Mutating a nanobody against the ferredoxin-like domain of a bacterial DAHP synthase

This site on the ferredoxin-like domain of a bacterial DAHP synthase mixes two kinds of chemistry. Its strands offer hydrophobic side chains alongside polar backbone groups, while nearby loops and a helix carry charges. A binder has to cover the hydrophobic surface while giving partners to the polar groups it takes from water. No binder described here has been made or tested; all structures and binding effects are predictions.

Target sequence: MLIVMKKGAGEEQLRQVKQYLVDHDFDFHQSTGANRTIIGVIGDTETVNCDELEAQDGVHVIFKIPEEK

Starting nanobody sequence: QVQLVESGGGLVQAGGSLRLSCAASGRTSSITAMGWFRQAQGKEREFVATIIFDVDNPYYTNSVKGRFTISRDDATNTVYLQMNSLKPEDTAIYYCAAAKGRRTIEVASEESYDYWGQGTQVTVSS

The predicted pose of the binder on its target:
């Protein structure tokens, strides 16, 4: 699962998304794409509530990738 | 609105190669991923490959990994599918698809894609 942040997303928005993932027992790694911050989710992503993640401030789009384990 | 136009389909012998192109025009700035699906006669349309623009990462269905390569030309808003080592089972109508970045996108689910091309026929003879 990849969480793509909006252009110009602030540190508070990133912190909230990361805290949400920690609170739900996920690990993650952050990287920089073309012009956006990307958070790769580590864990059982089949159990993720994508509706709650999409509602987080600063989230642009979420990609669910087949055969991600 | 976005229009997608596929080209490069045709007839090829098994083991051969084809390169498909998909040119996007219109309001393309909202597109976050483009990919390819295919439909063989009598079957449901299935995922082949996609490229996610923000991460520039390709994703493939297992049956084409190592044989097909998806790439993108940002300057022309064109996505390519290089198909090598073609097999008769690759025979299908190939559709280009594009997704907007306004929701969760399941990259292998056709329901996640907002724009579709008309399709191009690929026929692989044995």
């Amino acid at each position: 699962m990849l969480i793509v942040m909006k252009k110009g997303a602030g540190e508070e928005q990133l912190r909230q998304v990361k805290q949400y993932l920690v609170d739900h027992d996920f690990d993650f790694h952050q990287s920089t794409g073309a012009n956006r911050t990307i958070i790769g989710v580590i864990g059982d992503t089949e159990t993720v509530n994508c509706d709650e993640l999409e509602a987080q401030d600063g989230v642009h789009v979420i990609f669910k990738i087949p055969e991600e384990k | 609105q976005v229009q997608l136009v596929e080209s490069g389909g045709g007839l090829v012998q098994a083991g051969g190669s084809l390169r498909l192109s998909c040119a996007a025009s219109g309001r393309t700035s909202s597109i976050t991923a483009m990919g390819w699906f295919r439909q063989a006669q009598g079957k449901e349309r299935e995922f082949v490959a996609t490229i996610i623009f923000d991460v520039d990462n390709p994703y493939y269905t297992n049956s084409v990994k190592g044989r097909f390569t998806i790439s993108r030309d940002d300057a022309t808003n064109t996505v390519y599918l290089q198909m090598n080592s073609l097999k008769p089972e690759d025979t299908a109508i190939y559709y280009c698809a594009a997704a907007k970045g306004r929701r969760t996108i399941e990259v292998a689910s056709e329901e996640s894609y907002d724009y579709w091309g008309q399709g191009t026929q690929v026929t692989v003879s044995s």

Numbering is sequential along each chain and follows no antibody scheme. At the start, the binder's CDR3 loop runs along target residues V61 to P66, with I105 and V107 making backbone hydrogen bonds. Its CDR2 loop reaches target L2, V4, A34, R36, I38, F63 and I65. Every mutation is in the binder, and each design is compared with the parent sequence, the best one so far.

The first design combines A to L at position 33 with R to F at position 103, and modeling suggests that binding loosens. In the parent, A33 in CDR1 only grazes target F63, and R103 in CDR3 brushes target E54, V61 and I62. The mutant has no reliable modeled placement, so neither mutation can be singled out. Both are dropped.

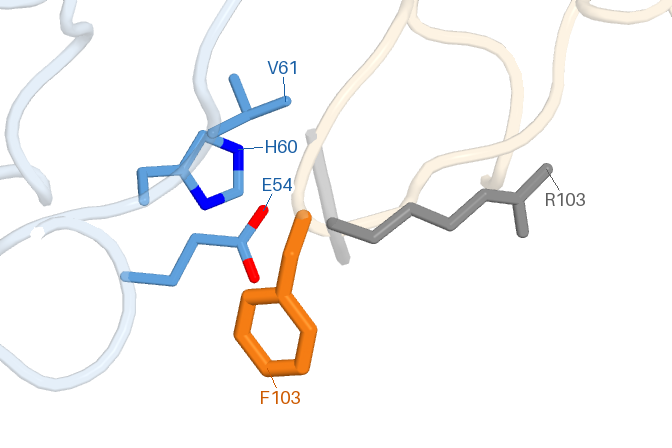
R to F at position 103 near target E54, H60 and V61, with the old side chain gray, the new one orange and the target blue. In every panel, a dashed line is a polar contact in that particular model; only those that persist from model to model count as bonds in the text.

With G to L at position 101, the predicted interaction is essentially undisturbed. This CDR3 glycine hardly reaches target H60 and V61, and leucine rests against both. However, binder T104 loses contact with target C50 and I62, which may cancel the gain. The parent stays.

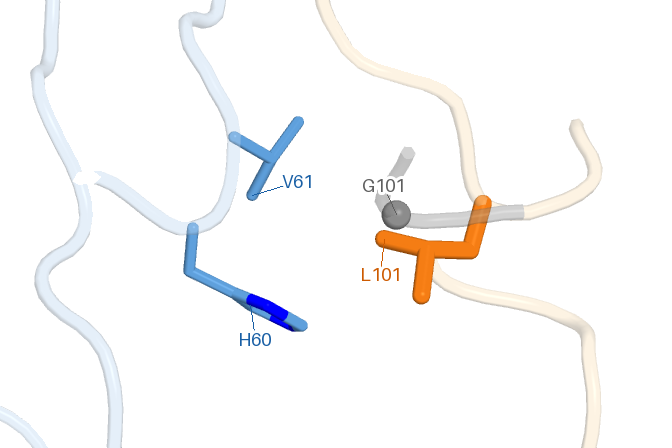
G to L at position 101, beside target H60 and V61.

Once T to G at position 104 is in the sequence, affinity is expected to be lower. The threonine, in CDR3, sits against target C50, I62 and K64 and hydrogen-bonds to target E54 through both backbone and side chain. The glycine design cannot be placed confidently, plausibly because nothing fills that space. T104 is retained.

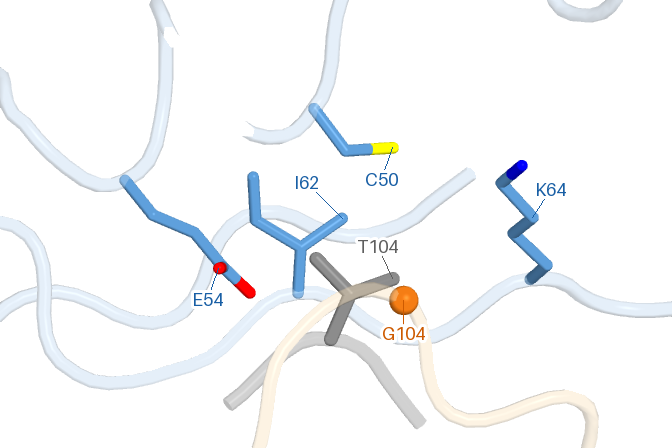
T to G at position 104, among target C50, E54, I62 and K64.

After D to E at position 54, the predicted affinity is higher. In CDR2, aspartate touches target V4, pairs its backbone with A34 and forms a salt bridge with R36. Glutamate gives up V4 but keeps both polar interactions, lies against target G33 through R36 and I38, and adds hydrogen bonds to the backbone of A34, N35 and R36. One extra methylene apparently lets the carboxylate reach the loop's amide groups. This becomes the parent sequence.

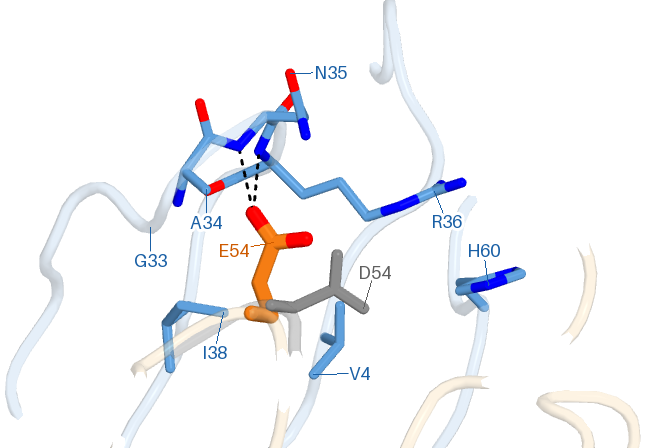
D to E at position 54, with target V4, I38 and the loop from G33 to R36.

Applied together, E to W at position 54 and Y to G at position 59 yield a much looser predicted binder. Tryptophan has no carboxylate for the target loop, and glycine removes the CDR2 ring that covers target I65. No dependable complex emerges, and either loss could be responsible. Neither mutation is kept.

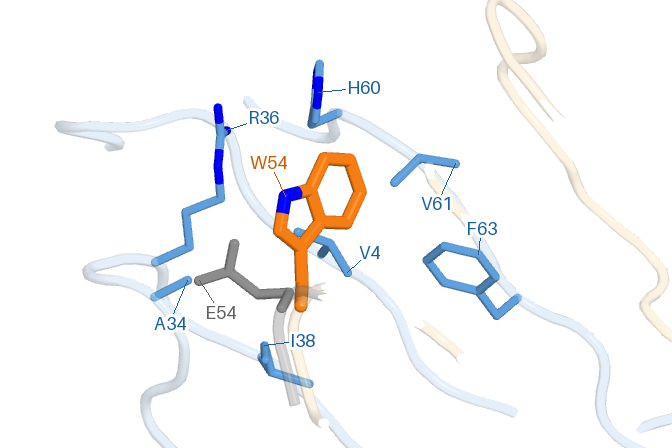
E to W at position 54, near target A34, R36 and I38.

The next mutation is V to F at position 107, and the computed outcome is a steep decline. Valine contacts target F63 and I65 while its backbone bonds to K64. With phenylalanine, the binding geometry is uncertain. A ring may be too bulky where the two backbones approach so closely, and the mutation is discarded.

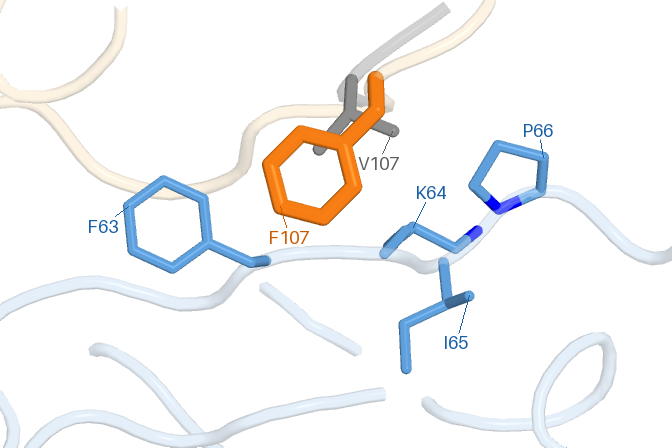
V to F at position 107, alongside target F63 to P66.

Modeling suggests that Y to M at position 59 greatly loosens binding. Tyrosine lies on target I65, whereas the methionine design has no trustworthy placement. Methionine is also hydrophobic, so its flexibility or shape may be the difficulty, though the contacts cannot establish this. Y59 stays.

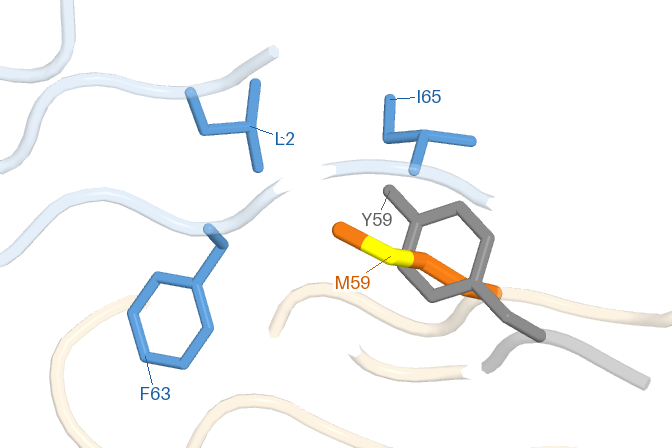
Y to M at position 59, near target L2, F63 and I65.

With R to G at position 103, the predicted interaction is reinforced. Arginine makes only glancing contact with target E54, V61 and I62. Glycine forms a backbone hydrogen bond with I62, extending the pairing between CDR3 and the target strand. Losing the side chain probably helps the loop settle there. This is the new parent sequence.

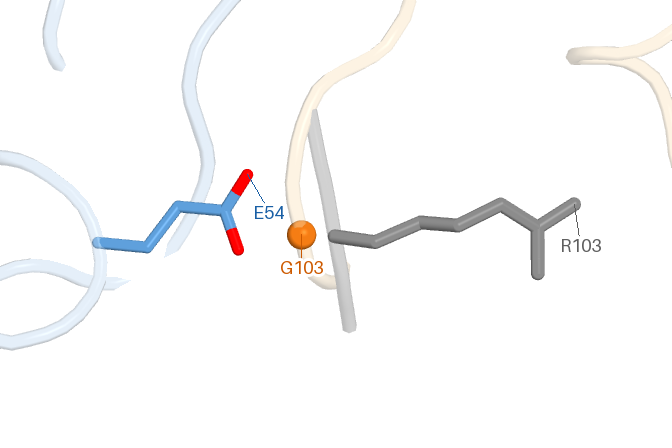
R to G at position 103, near target E54.

Once E to S at position 106 is introduced, affinity is expected to be about unchanged. The CDR3 glutamate leans on target K64, which serine scarcely reaches. Despite their opposite charges, the original pair shows no salt bridge, so there may be little to lose. The parent stands.

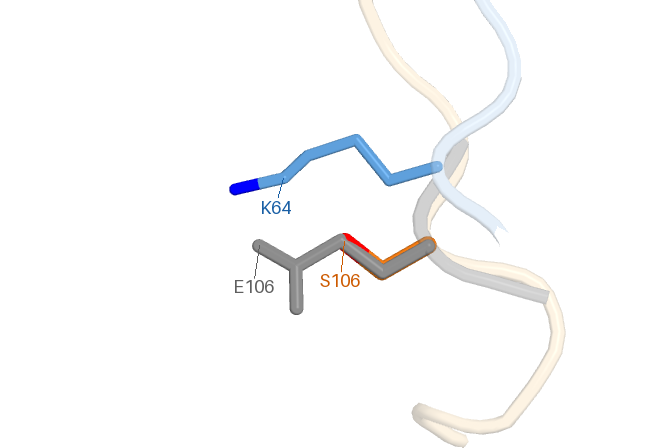
E to S at position 106, beside target K64.

After Y to L at position 59 and G to Y at position 103, the predicted affinity is far lower. Leucine still covers target I65, but Y103 loses the backbone bond to I62 and only skims the surface. Binder E54 also loses contact with target G33 and N35, and V107 with target I65. The broken bond casts suspicion on position 103, although this pair alone cannot settle it. Both are rejected.

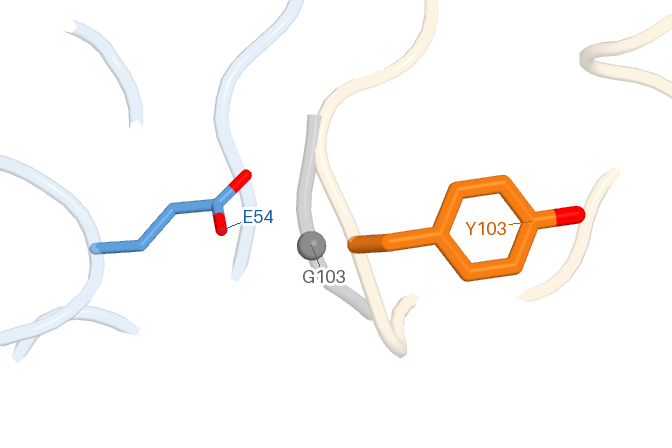
G to Y at position 103, near target E54.

E to L at position 110 yields a predicted binder roughly equivalent to the parent. Neither side chain at this CDR3 position makes lasting contact with the target, so the added hydrophobic surface has no evident partner. It is not carried forward.

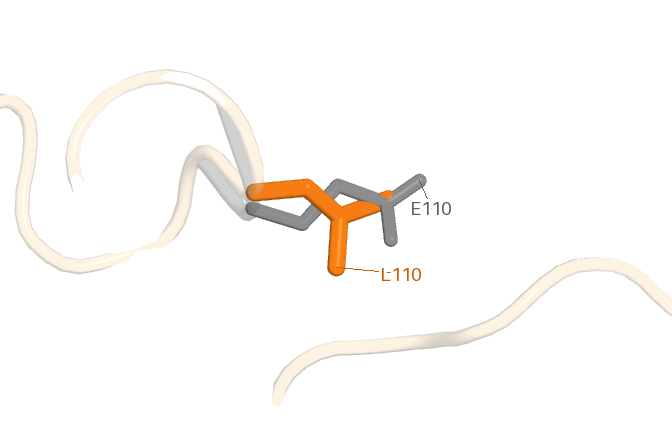
E to L at position 110, with no target residue close enough to be drawn.

Y to L at position 59 now comes alone, and the computed outcome is no real change. Leucine covers target I65 as tyrosine does, so an aromatic ring appears unnecessary, even though methionine fares badly. This also points to Y103 as the main liability in the earlier pair. The parent keeps Y59.

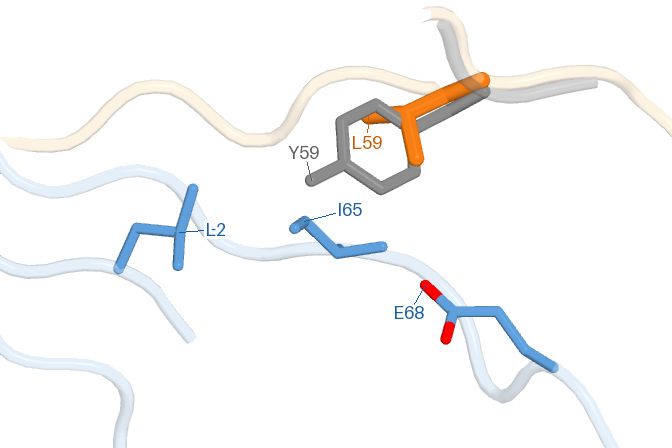
Y to L at position 59, near target L2, I65 and E68.

The modeled complex suggests that G to L at position 101, on the current parent, loosens binding. Leucine again turns a faint touch into packing on target H60 and V61. This time binder E54 gains target V4 but loses G33 and its hydrogen bonds to A34. A mutation tolerated earlier thus seems to displace an interaction elsewhere, and glycine stays.

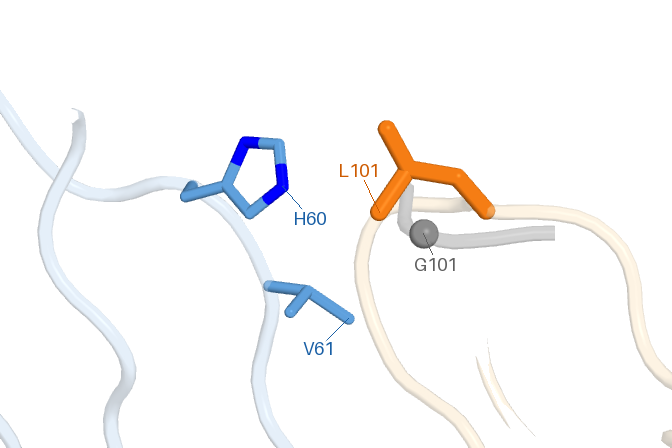
G to L at position 101, against target H60 and V61.

With V to W at position 107, the predicted interaction is severely undermined. Valine fits against target F63, I65 and P66 and bonds to the K64 backbone, while tryptophan leaves no credible complex. Together with phenylalanine, this suggests too little room for aromatic rings. The mutation is dropped.

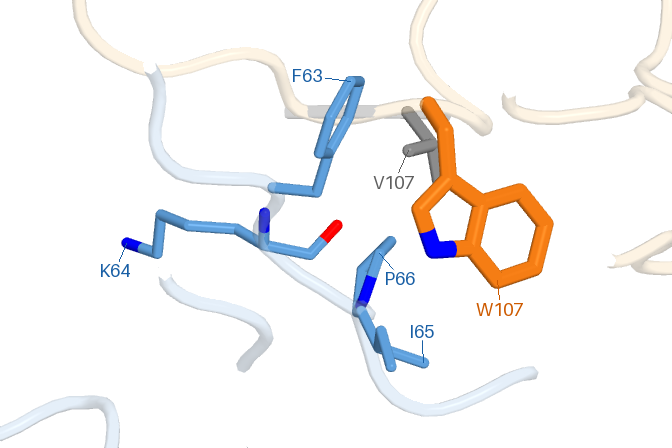
V to W at position 107, alongside target F63 to P66.

Once T to I at position 104 and E to D at position 106 are in place, affinity is expected to be about the same. Isoleucine trades threonine's hydrogen bonds and I62 contact for packing on target D51 and E54, keeping C50 and K64. D106 still touches target K64, while binder V107 loses target F63 and I65. Since glycine does poorly at 104, filling this space may matter more than hydrogen bonding. The parent is unchanged.

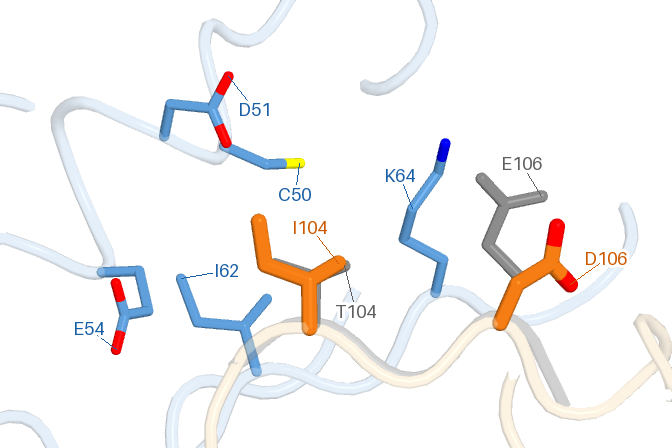
T to I at position 104 and E to D at position 106, with target C50, D51, E54, I62 and K64.

After I to K at position 52 and G to V at position 103, the predicted affinity is much lower. In CDR2, lysine keeps isoleucine's contact with target F63 and adds L2 and I65. V103 keeps the I62 backbone bond and touches target E54. Binder V55 and Y59 gain contacts, but T32 leaves target F63, and binder E54 loses target G33 and its backbone pairing with A34. A charge among hydrophobic residues could be costly, as could bulk at 103. Neither is isolated, and neither is kept.

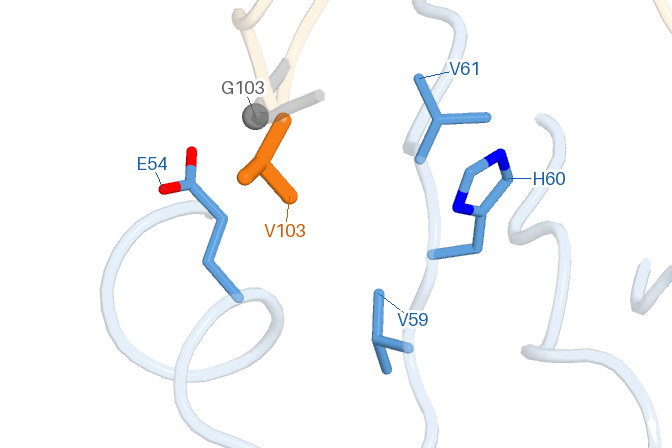
G to V at position 103, near target E54, H60 and V61.

E to S at position 106 and V to I at position 107, applied together, yield a tighter predicted binder. Serine again largely lets go of target K64. Isoleucine retains the K64 backbone bond and contacts with I65 and P66, though not F63, and binder V55 gains target L2. Because serine alone makes little difference, isoleucine probably drives the gain, perhaps by fitting more snugly without a ring's bulk. Both enter the parent sequence.

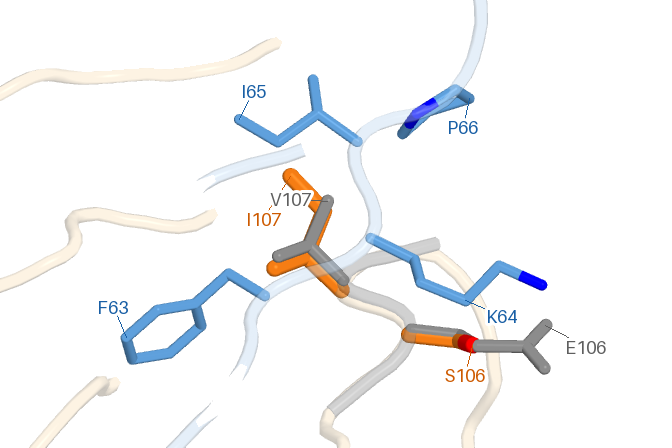
V to I at position 107 and E to S at position 106, along target F63 to P66.

The next mutation is A to I at position 33, and the computed outcome is no appreciable change. Isoleucine reaches target F63, which alanine only grazes, and binder I107 gains contact with that ring too. The contacts do not explain why this brings no benefit. Alanine is retained.

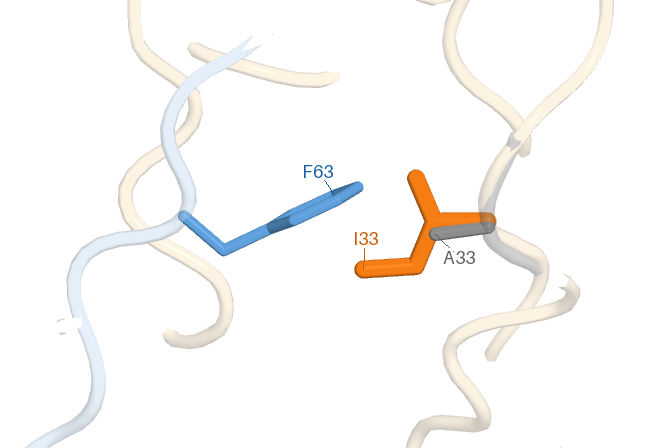
A to I at position 33, beside target F63.

Modeling suggests that G to L at position 101, on this updated parent, loosens binding. Here the glycine backbone hydrogen-bonds to target H60, and leucine replaces that bond with packing on H60 and V61. Binder E54 again gains target V4 at the expense of G33 and the A34 hydrogen bonds. Local packing seems poor compensation, and the mutation is rejected.

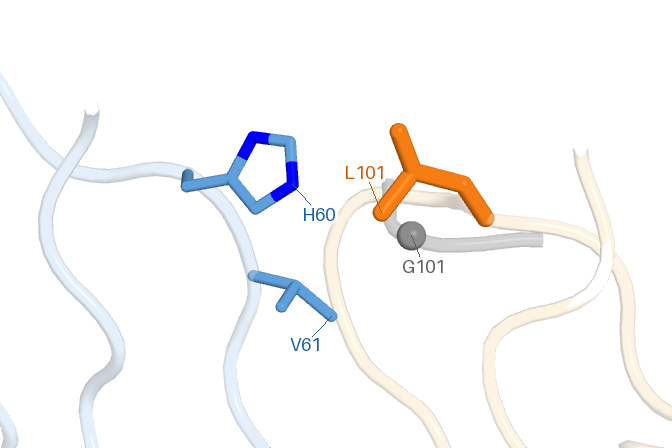
G to L at position 101, next to target H60 and V61.

The best design carries D to E at position 54, R to G at position 103, E to S at position 106 and V to I at position 107. It is predicted to bind far better than the starting nanobody, with a confidently modeled interface.

Final sequence: QVQLVESGGGLVQAGGSLRLSCAASGRTSSITAMGWFRQAQGKEREFVATIIFEVDNPYYTNSVKGRFTISRDDATNTVYLQMNSLKPEDTAIYYCAAAKGRGTISIASEESYDYWGQGTQVTVSS

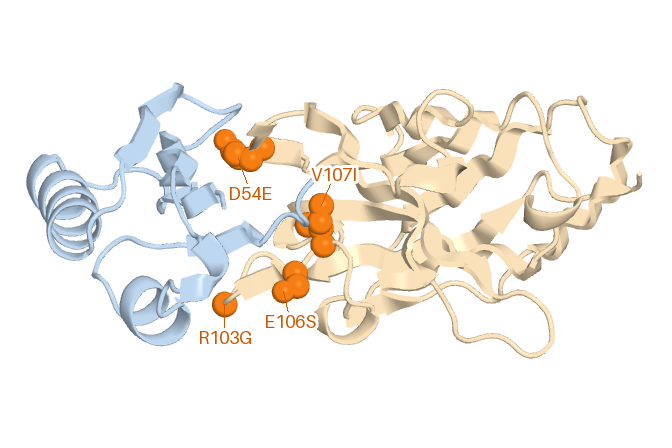
The final complex, with the target pale blue, the binder pale orange and side chains that differ from the start as orange spheres.

The predictions favor a CDR3 that pairs its backbone with the target strand, through binder G103, I105 and I107 bonding to target I62 and K64. They favor glycine at binder positions 101 and 103, a space-filling threonine or isoleucine at 104, and a branched aliphatic residue at 107, preferably isoleucine. Position 106 accepts several polar residues, and 110 appears to contribute little.

In CDR2, the predictions favor glutamate at 54 to engage the target backbone from A34 to R36, and tyrosine or leucine at 59 over target I65. Binder I52, V55 and I105 supply hydrophobic cover for target L2, I38, V61 and F63. The models argue against aromatic rings at 107, large side chains at 103, glycine at 104, methionine at 59, and extra packing that pulls binder E54 away from the target loop.